The target is a thiol reductase thioredoxin, a member of a family of small proteins that carry out thiol–disulfide exchange. Its binding site spanned several loops and neighboring helices, with aromatic side chains set among polar and charged ones.

Target sequence: MYWKFIHLELKSMTGIKGVWIRDVMELNEENFDREVIRSKIPVFVFFWASWCTACKRTQEMVKKLDGEYSEKMKIHSLNVDRNFTISERYNIRGVPTFIVFVDGSETKREIGAKSKKQLEEMISEFV

Starting binder, an 80-residue helical miniprotein: QISEEAKEEIYEEMVEFAASLIEEILEKRANGEAFDEELKEFVEDFRRGFERFLRQGLFSPYQADLLREAVRSLFSMLQQ

Predicted complex (target, then binder):
Amino acid sequence: MYWKFIHLELKSMTGIKGVWIRDVMELNEENFDREVIRSKIPVFVFFWASWCTACKRTQEMVKKLDGEYSEKMKIHSLNVDRNFTISERYNIRGVPTFIVFVDGSETKREIGAKSKKQLEEMISEFV
Amino acid sequence: QISEEAKEEIYEEMVEFAASLIEEILEKRANGEAFDEELKEFVEDFRRGFERFLRQGLFSPYQADLLREAVRSLFSMLQQ
């Protein structure tokens, strides 16, 4: 047990950089209705948490998707620990979670780490 | 429903995250650096994540006690 804390230093320093998803619009309780529920095009939402190691690896994939699909689909992220009401509404039990919304309704959900190709396959049926 | 294996993985990630926050606080103190808003927000993220999973029944009593003590320690360290 106690040796585990000694050996985590290097690994954990990279784990607290929340800024790694800044280029994707962050959703919150004030903008969720406008950006997701009332969106006229499909919306892809990446649900994440600051403690989530897999979410850090997913960051670059989501940024690339945003750059590639921005005209056809909104690409957004939501921190589940900063947005409790929304997280409970959609029953987010694990992260990363990816949800596609169409006309304000959840249409597809994937849970757990995915490759960029898997995420592209998820959204391709809606663009 | 979250499997027992997934519950254990979440617990281990939260322990590692708490340890990383403690180490960053200690490093900033050693260097005479102030705690920036990002670090403070991550400590809040840890507390919120712990409380969320505690309400969902994710943690054993031992796990909850360890993480609760980690929360108390982190907030105490930020006040110093």

All structures and effects on binding described here were computed, not measured. Each variant was compared with the parent sequence, the best design up to that point. Swapped residues belong to the binder, and the residues they touch belong to the target.

The first variant had leucine in place of Ile2, which lay against the target's Arg93, and glutamine in place of Glu41, which formed a salt bridge with Arg82. It was predicted to bind more tightly and became the parent sequence. Both new residues kept their partners, although the salt bridge was gone. That charge pair seemed dispensable, but the contacts did not explain the gain.

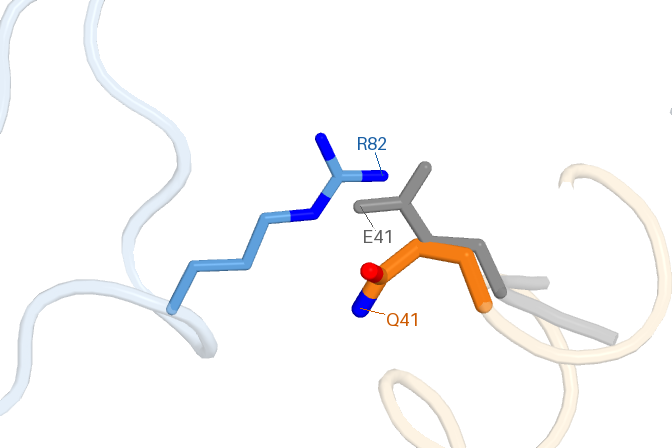
Glutamine in place of Glu41 near Arg82, with the old side chain gray, the new one orange and target residues blue. Throughout, dashed lines are the polar contacts of just the one model drawn; the text follows the consensus of the predictions, so the two can differ.

Next came tryptophan in place of Met14, a neighbor of the target's Trp51, and tyrosine in place of Asp45, which hydrogen-bonded to Ser50 and paired with Arg82. Predicted binding was far weaker, and no reliable arrangement emerged. Either ring may have crowded the interface, and tyrosine lacked aspartate's charge.

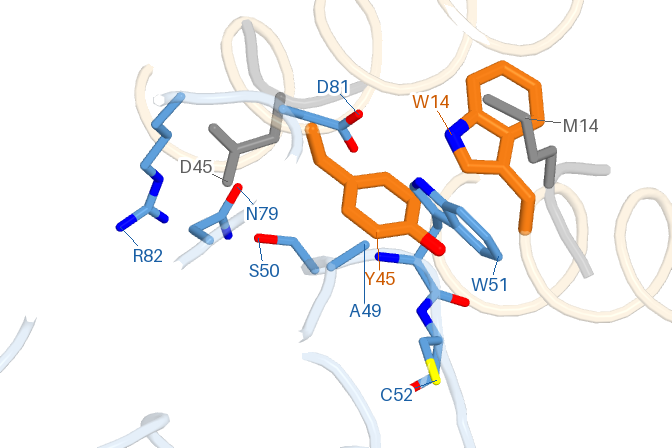
Tyrosine in place of Asp45 and tryptophan in place of Met14, near Ser50, Trp51 and Arg82.

Leucine in place of Phe17, which rested on the target's Ser50 and Trp51, was combined with lysine in place of Glu27, which had no lasting contact. The variant was predicted to bind much more weakly and could not be placed with confidence. Losing the aromatic ring was the likelier cause.

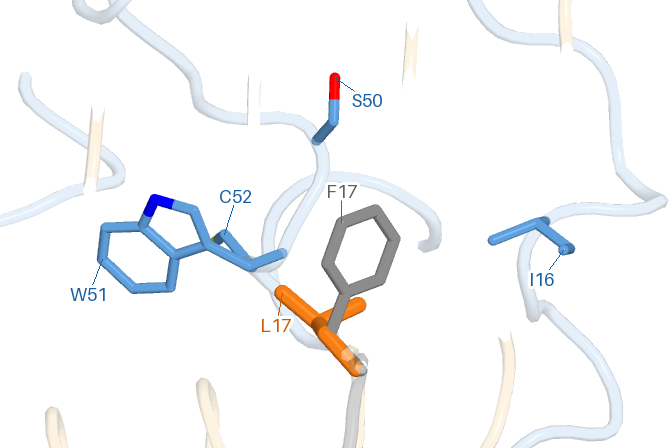
Leucine in place of Phe17, near Ser50 and Trp51.

In the parent sequence, Glu13 only grazed the target from Trp51 to Ala54, while Arg48 lay against Asp81. Serine in place of Glu13 and leucine in place of Arg48 left predicted binding about the same. Ser13 met Trp51, Leu48 stayed on Asp81, and the repositioned binder gained contacts with the target's Leu10, Trp20 and Arg22. Extra contacts alone were apparently not enough.

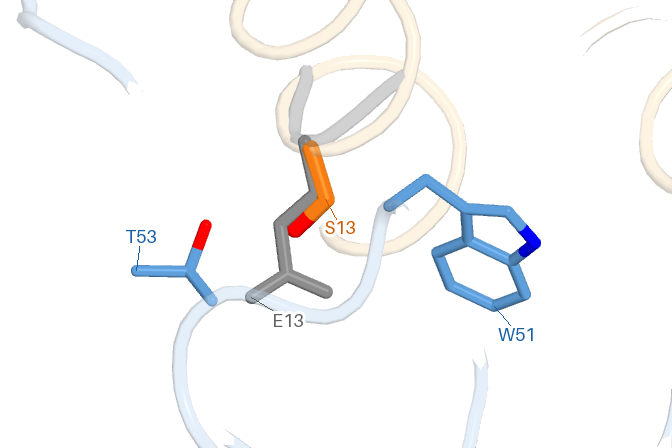
Serine in place of Glu13, near Trp51 and Thr53.

Another variant carried arginine in place of Glu16, which had no regular partner, and tryptophan in place of Phe17, the ring on Ser50 and Trp51. It was predicted to bind far more weakly, with no dependable docking. Aromatic character may not suffice if the ring is too large, though the charge reversal could also have contributed.

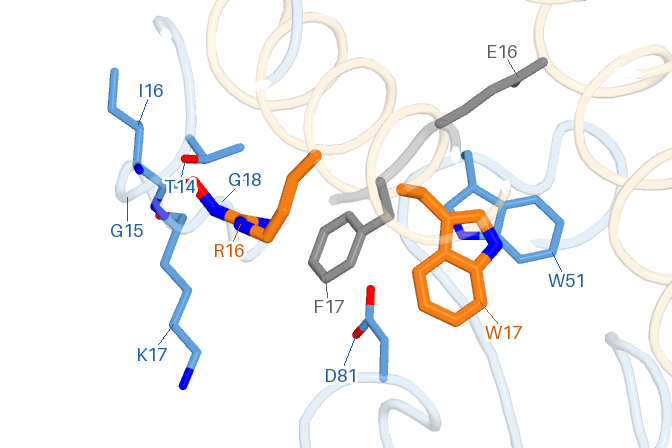
Tryptophan in place of Phe17 and arginine in place of Glu16, near Lys17 and Trp51.

Glutamate in place of Asp45, the partner of Ser50 and Arg82, accompanied isoleucine in place of Arg55, which brushed Phe84. Predicted binding fell sharply, leaving the complex uncertain. Glutamate preserved the charge, so this position may need aspartate's shorter reach.

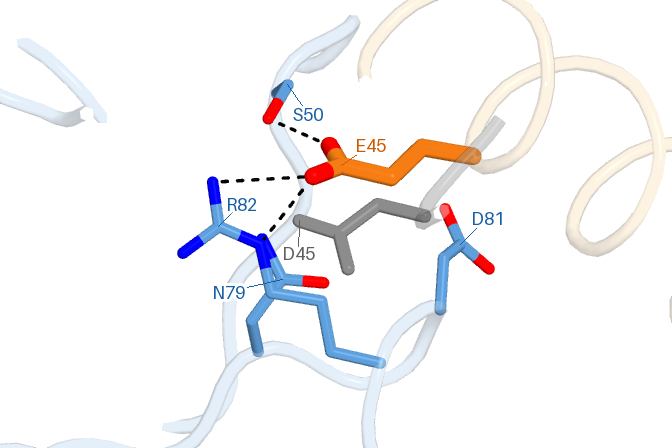
Glutamate in place of Asp45, near Ser50 and Arg82.

Aspartate in place of Glu13, still only skimming the Trp51 loop, was paired with asparagine in place of Arg48, beside Asp81. This variant was predicted to bind far more tightly and became the parent sequence. Asp13 lay against Trp51 and hydrogen-bonded to Thr53, including its backbone, while Asn48 bonded to the backbone of Asp81. The binder moved, bringing its Ala19 to Leu10 and its Phe42 to Trp20. Short polar side chains probably suited these backbone groups, although neither swap could be credited alone.

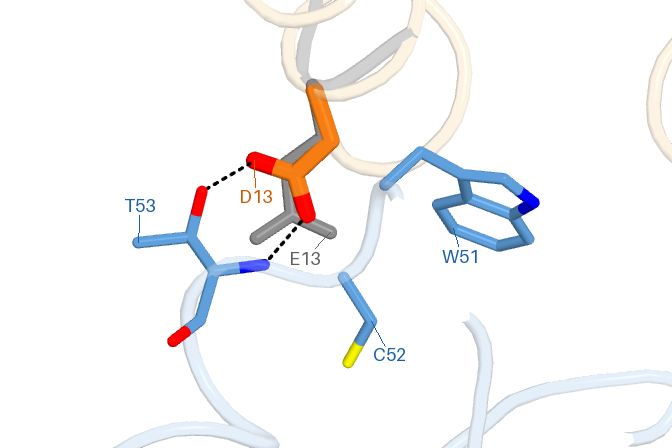
Aspartate in place of Glu13, near Trp51 and Thr53.

Glutamate then went in place of Asp13, the partner of Trp51 and Thr53, and lysine in place of Ala19, which touched Leu10. Binding was predicted to be weaker. In a displaced binder, Glu13 kept the bonds to Thr53 but lost Trp51, and Lys19 found no stable partner. Either lost contact might account for the decline.

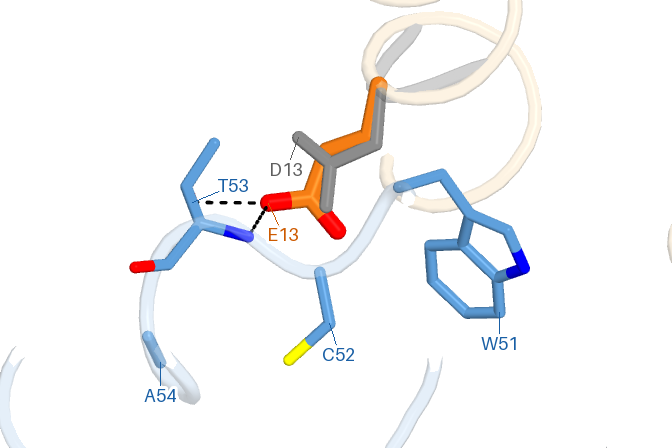
Glutamate in place of Asp13, near Trp51 and Thr53.

Tyrosine in place of Asp13, at Trp51 and Thr53, came with tryptophan in place of Phe42, which touched Trp20 and Ser50. The pair was predicted to bind much more weakly and gave no trustworthy complex. Both swaps added bulk, and tyrosine probably could not reproduce aspartate's hydrogen bonds.

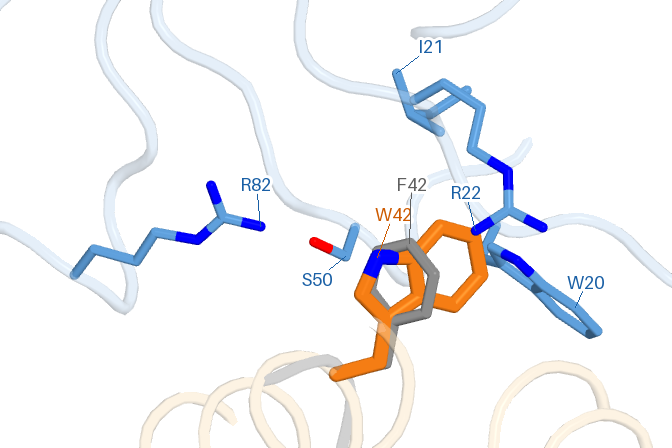
Tryptophan in place of Phe42, near Trp20 and Ser50.

The following variant had glutamate in place of Ala6, which made no sustained contact, and asparagine in place of Phe53, which leaned on the target's Trp51. Predicted to bind more tightly, it became the parent sequence. Glu6 remained free and Asn53 only brushed Trp51. Elsewhere, the binder's Gln56 gained a hydrogen bond to the backbone of Ile92, while its Leu2 left Arg93. The new bond may have helped, and the ring seemed unnecessary.

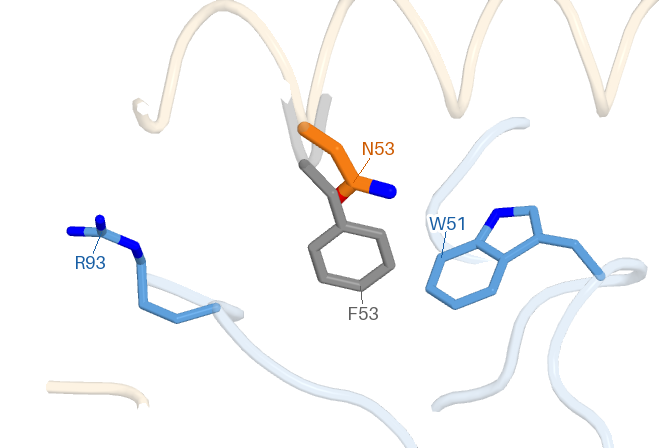
Asparagine in place of Phe53, near Trp51 and Arg93.

With isoleucine in place of Glu16, which grazed the target's Met13, and lysine in place of Glu23, which touched Lys11, predicted binding hardly changed. Ile16 remained marginal and Lys23 hydrogen-bonded to the backbone of Met13, suggesting a tolerant edge of the site.

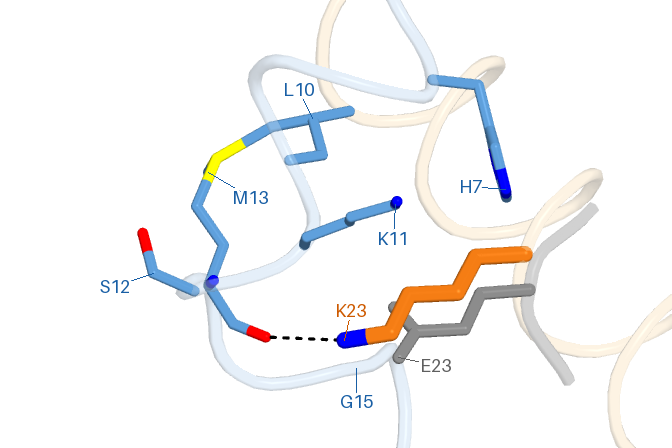
Lysine in place of Glu23, near Lys11 and Met13.

Leucine in place of Phe42, the ring against Trp20 and Ser50, was tried with tyrosine in place of Ala70, which had no consistent partner. The variant was predicted to bind about as tightly. Leu42 only skimmed Ser50 and Arg82, Tyr70 stayed free, and the binder slid out of contact with the target's Leu10 and Arg22. Those contacts apparently contributed little here.

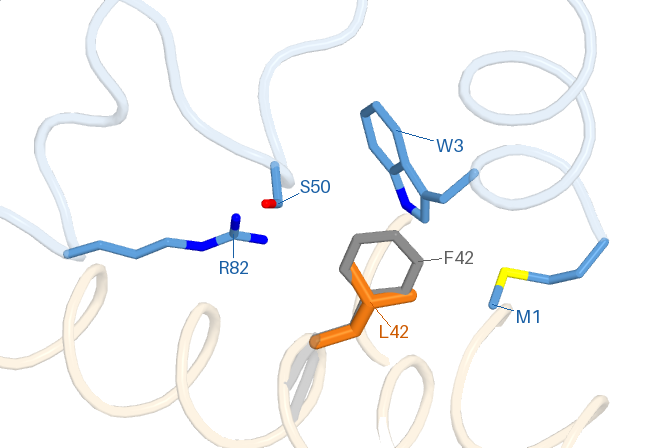
Leucine in place of Phe42, near Ser50 and Arg82.

Arginine in place of Glu23, beside Lys11, and glutamine in place of Asn53, at the fringe of Trp51, followed. Predicted binding was essentially unchanged. Arg23 reached the target's Leu10, Gln53 settled against Trp51, and the binder's Leu2 returned to Arg93. Both swapped positions seemed to accept varied polar residues.

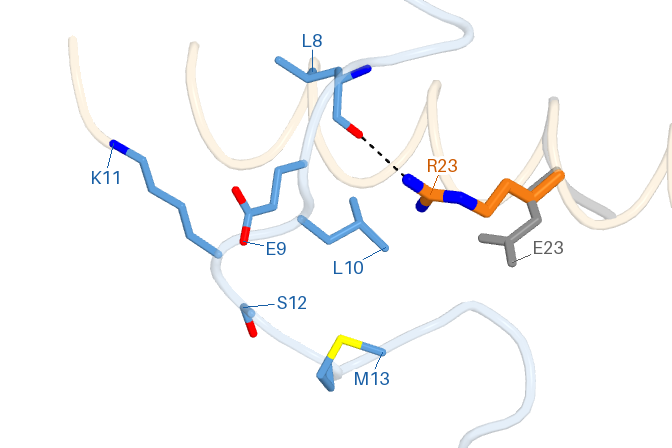
Arginine in place of Glu23, near Leu10 and Lys11.

Aspartate in place of Glu38, which paired with Arg22, was combined with methionine in place of Gln56, which bonded to Ile92 and touched Arg93. Binding was predicted to be similar. Met56 kept Arg93, but the salt bridge and hydrogen bond disappeared, as did the contact with Leu10 when the binder moved. This cast doubt on the Ile92 bond as the source of the earlier gain.

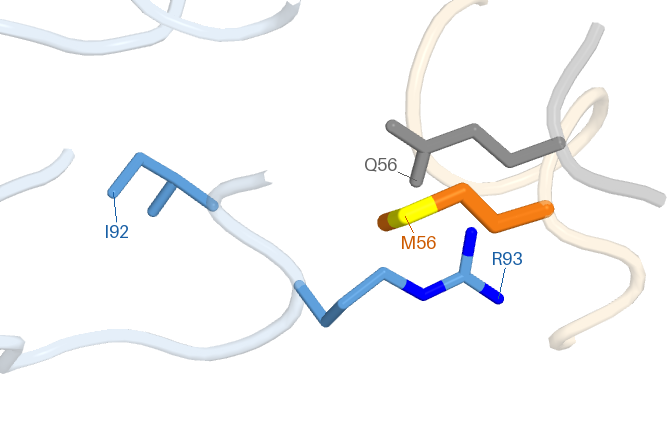
Methionine in place of Gln56, near Ile92 and Arg93.

Isoleucine in place of Phe17, on Ser50 and Trp51, came with glutamine in place of Leu39, which had no persistent contact. The variant was predicted to bind far more weakly. Ile17 touched the target's Val19, Trp51 and Thr53, and Gln39 reached Trp20. However, the binder shifted: its Asp13 lost Trp51 and the Thr53 backbone, and its Asp45 lost the bond to Ser50. Phenylalanine may have held these polar groups in register.

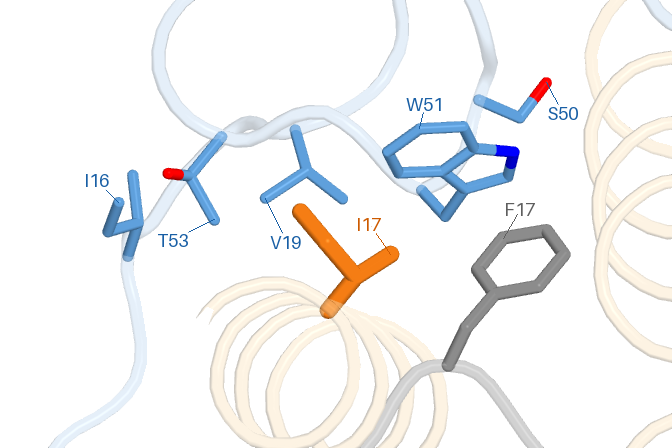
Isoleucine in place of Phe17, near Val19, Trp51 and Thr53.

Methionine in place of Ile10, which lay on Trp51, joined tyrosine in place of Asp13, the partner of Trp51 and Thr53. Predicted binding was much weaker, with no credible placement. Tyrosine had now fared poorly here with different companions, making it the likelier cause.

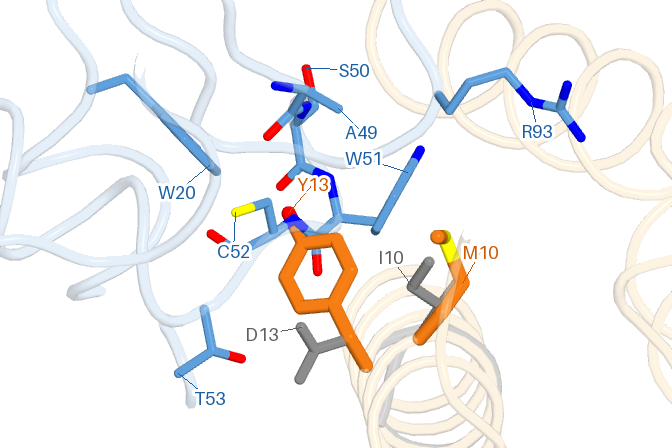
Tyrosine in place of Asp13 and methionine in place of Ile10, near Trp51 and Thr53.

The binder's Arg52 lay against Val80 and Phe84 and formed a salt bridge with Asp81, while its Tyr62 touched Tyr2. Tyrosine in place of Arg52 and glutamate in place of Tyr62 were predicted to bind far more weakly. The binder moved, and Tyr52 kept Phe84 and bonded to the Ile92 backbone, which the binder's Gln56 released. Glu62 had no regular partner. Losing either the Asp81 salt bridge or the aromatic contact could have been responsible.

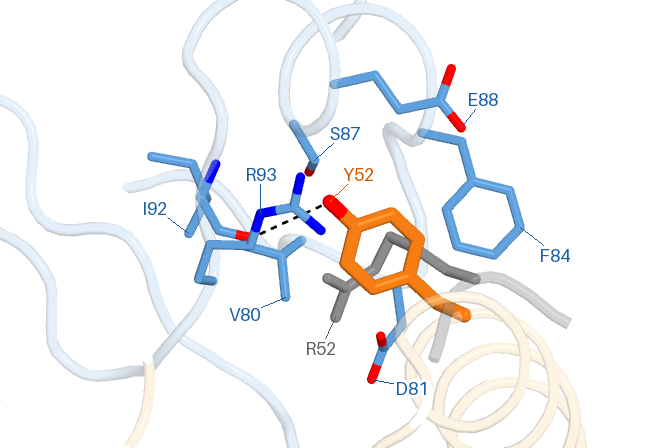
Tyrosine in place of Arg52, near Val80, Asp81, Phe84 and Ile92.

The best design carried Leu2, Glu6, Asp13, Gln41, Asn48 and Asn53. It was predicted to bind far more tightly than the starting binder, with a confidently modeled interface.

Final sequence: QLSEEEKEEIYEDMVEFAASLIEEILEKRANGEAFDEELKQFVEDFRNGFERNLRQGLFSPYQADLLREAVRSLFSMLQQ

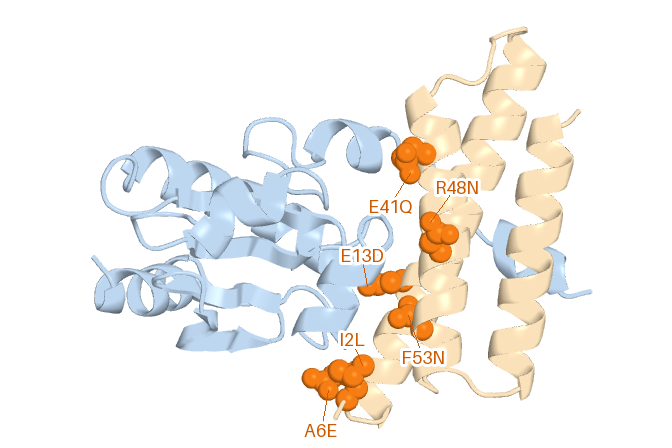
The final complex, with the target pale blue, the binder pale orange and side chains that differ from the start as orange spheres.

The predictions favored a close fit around the target's Ser50, Trp51 and Thr53, together with polar contacts at Asp81 and Arg82. On the binder, this meant phenylalanine at 17, supported by nonpolar Ile10 and Met14 against Trp51. It also meant short polar groups: aspartate at 13 for Thr53, aspartate at 45 for Ser50 and Arg82, and asparagine at 48 for the Asp81 backbone. Arg52 and Tyr62 appeared worth keeping, whereas positions 23, 38, 53 and 56 tolerated change. Because swaps came in pairs, these preferences remained inferences, but the predictions argued against replacing Phe17, lengthening Asp45, or putting large rings at 13, 14, 42 or 45.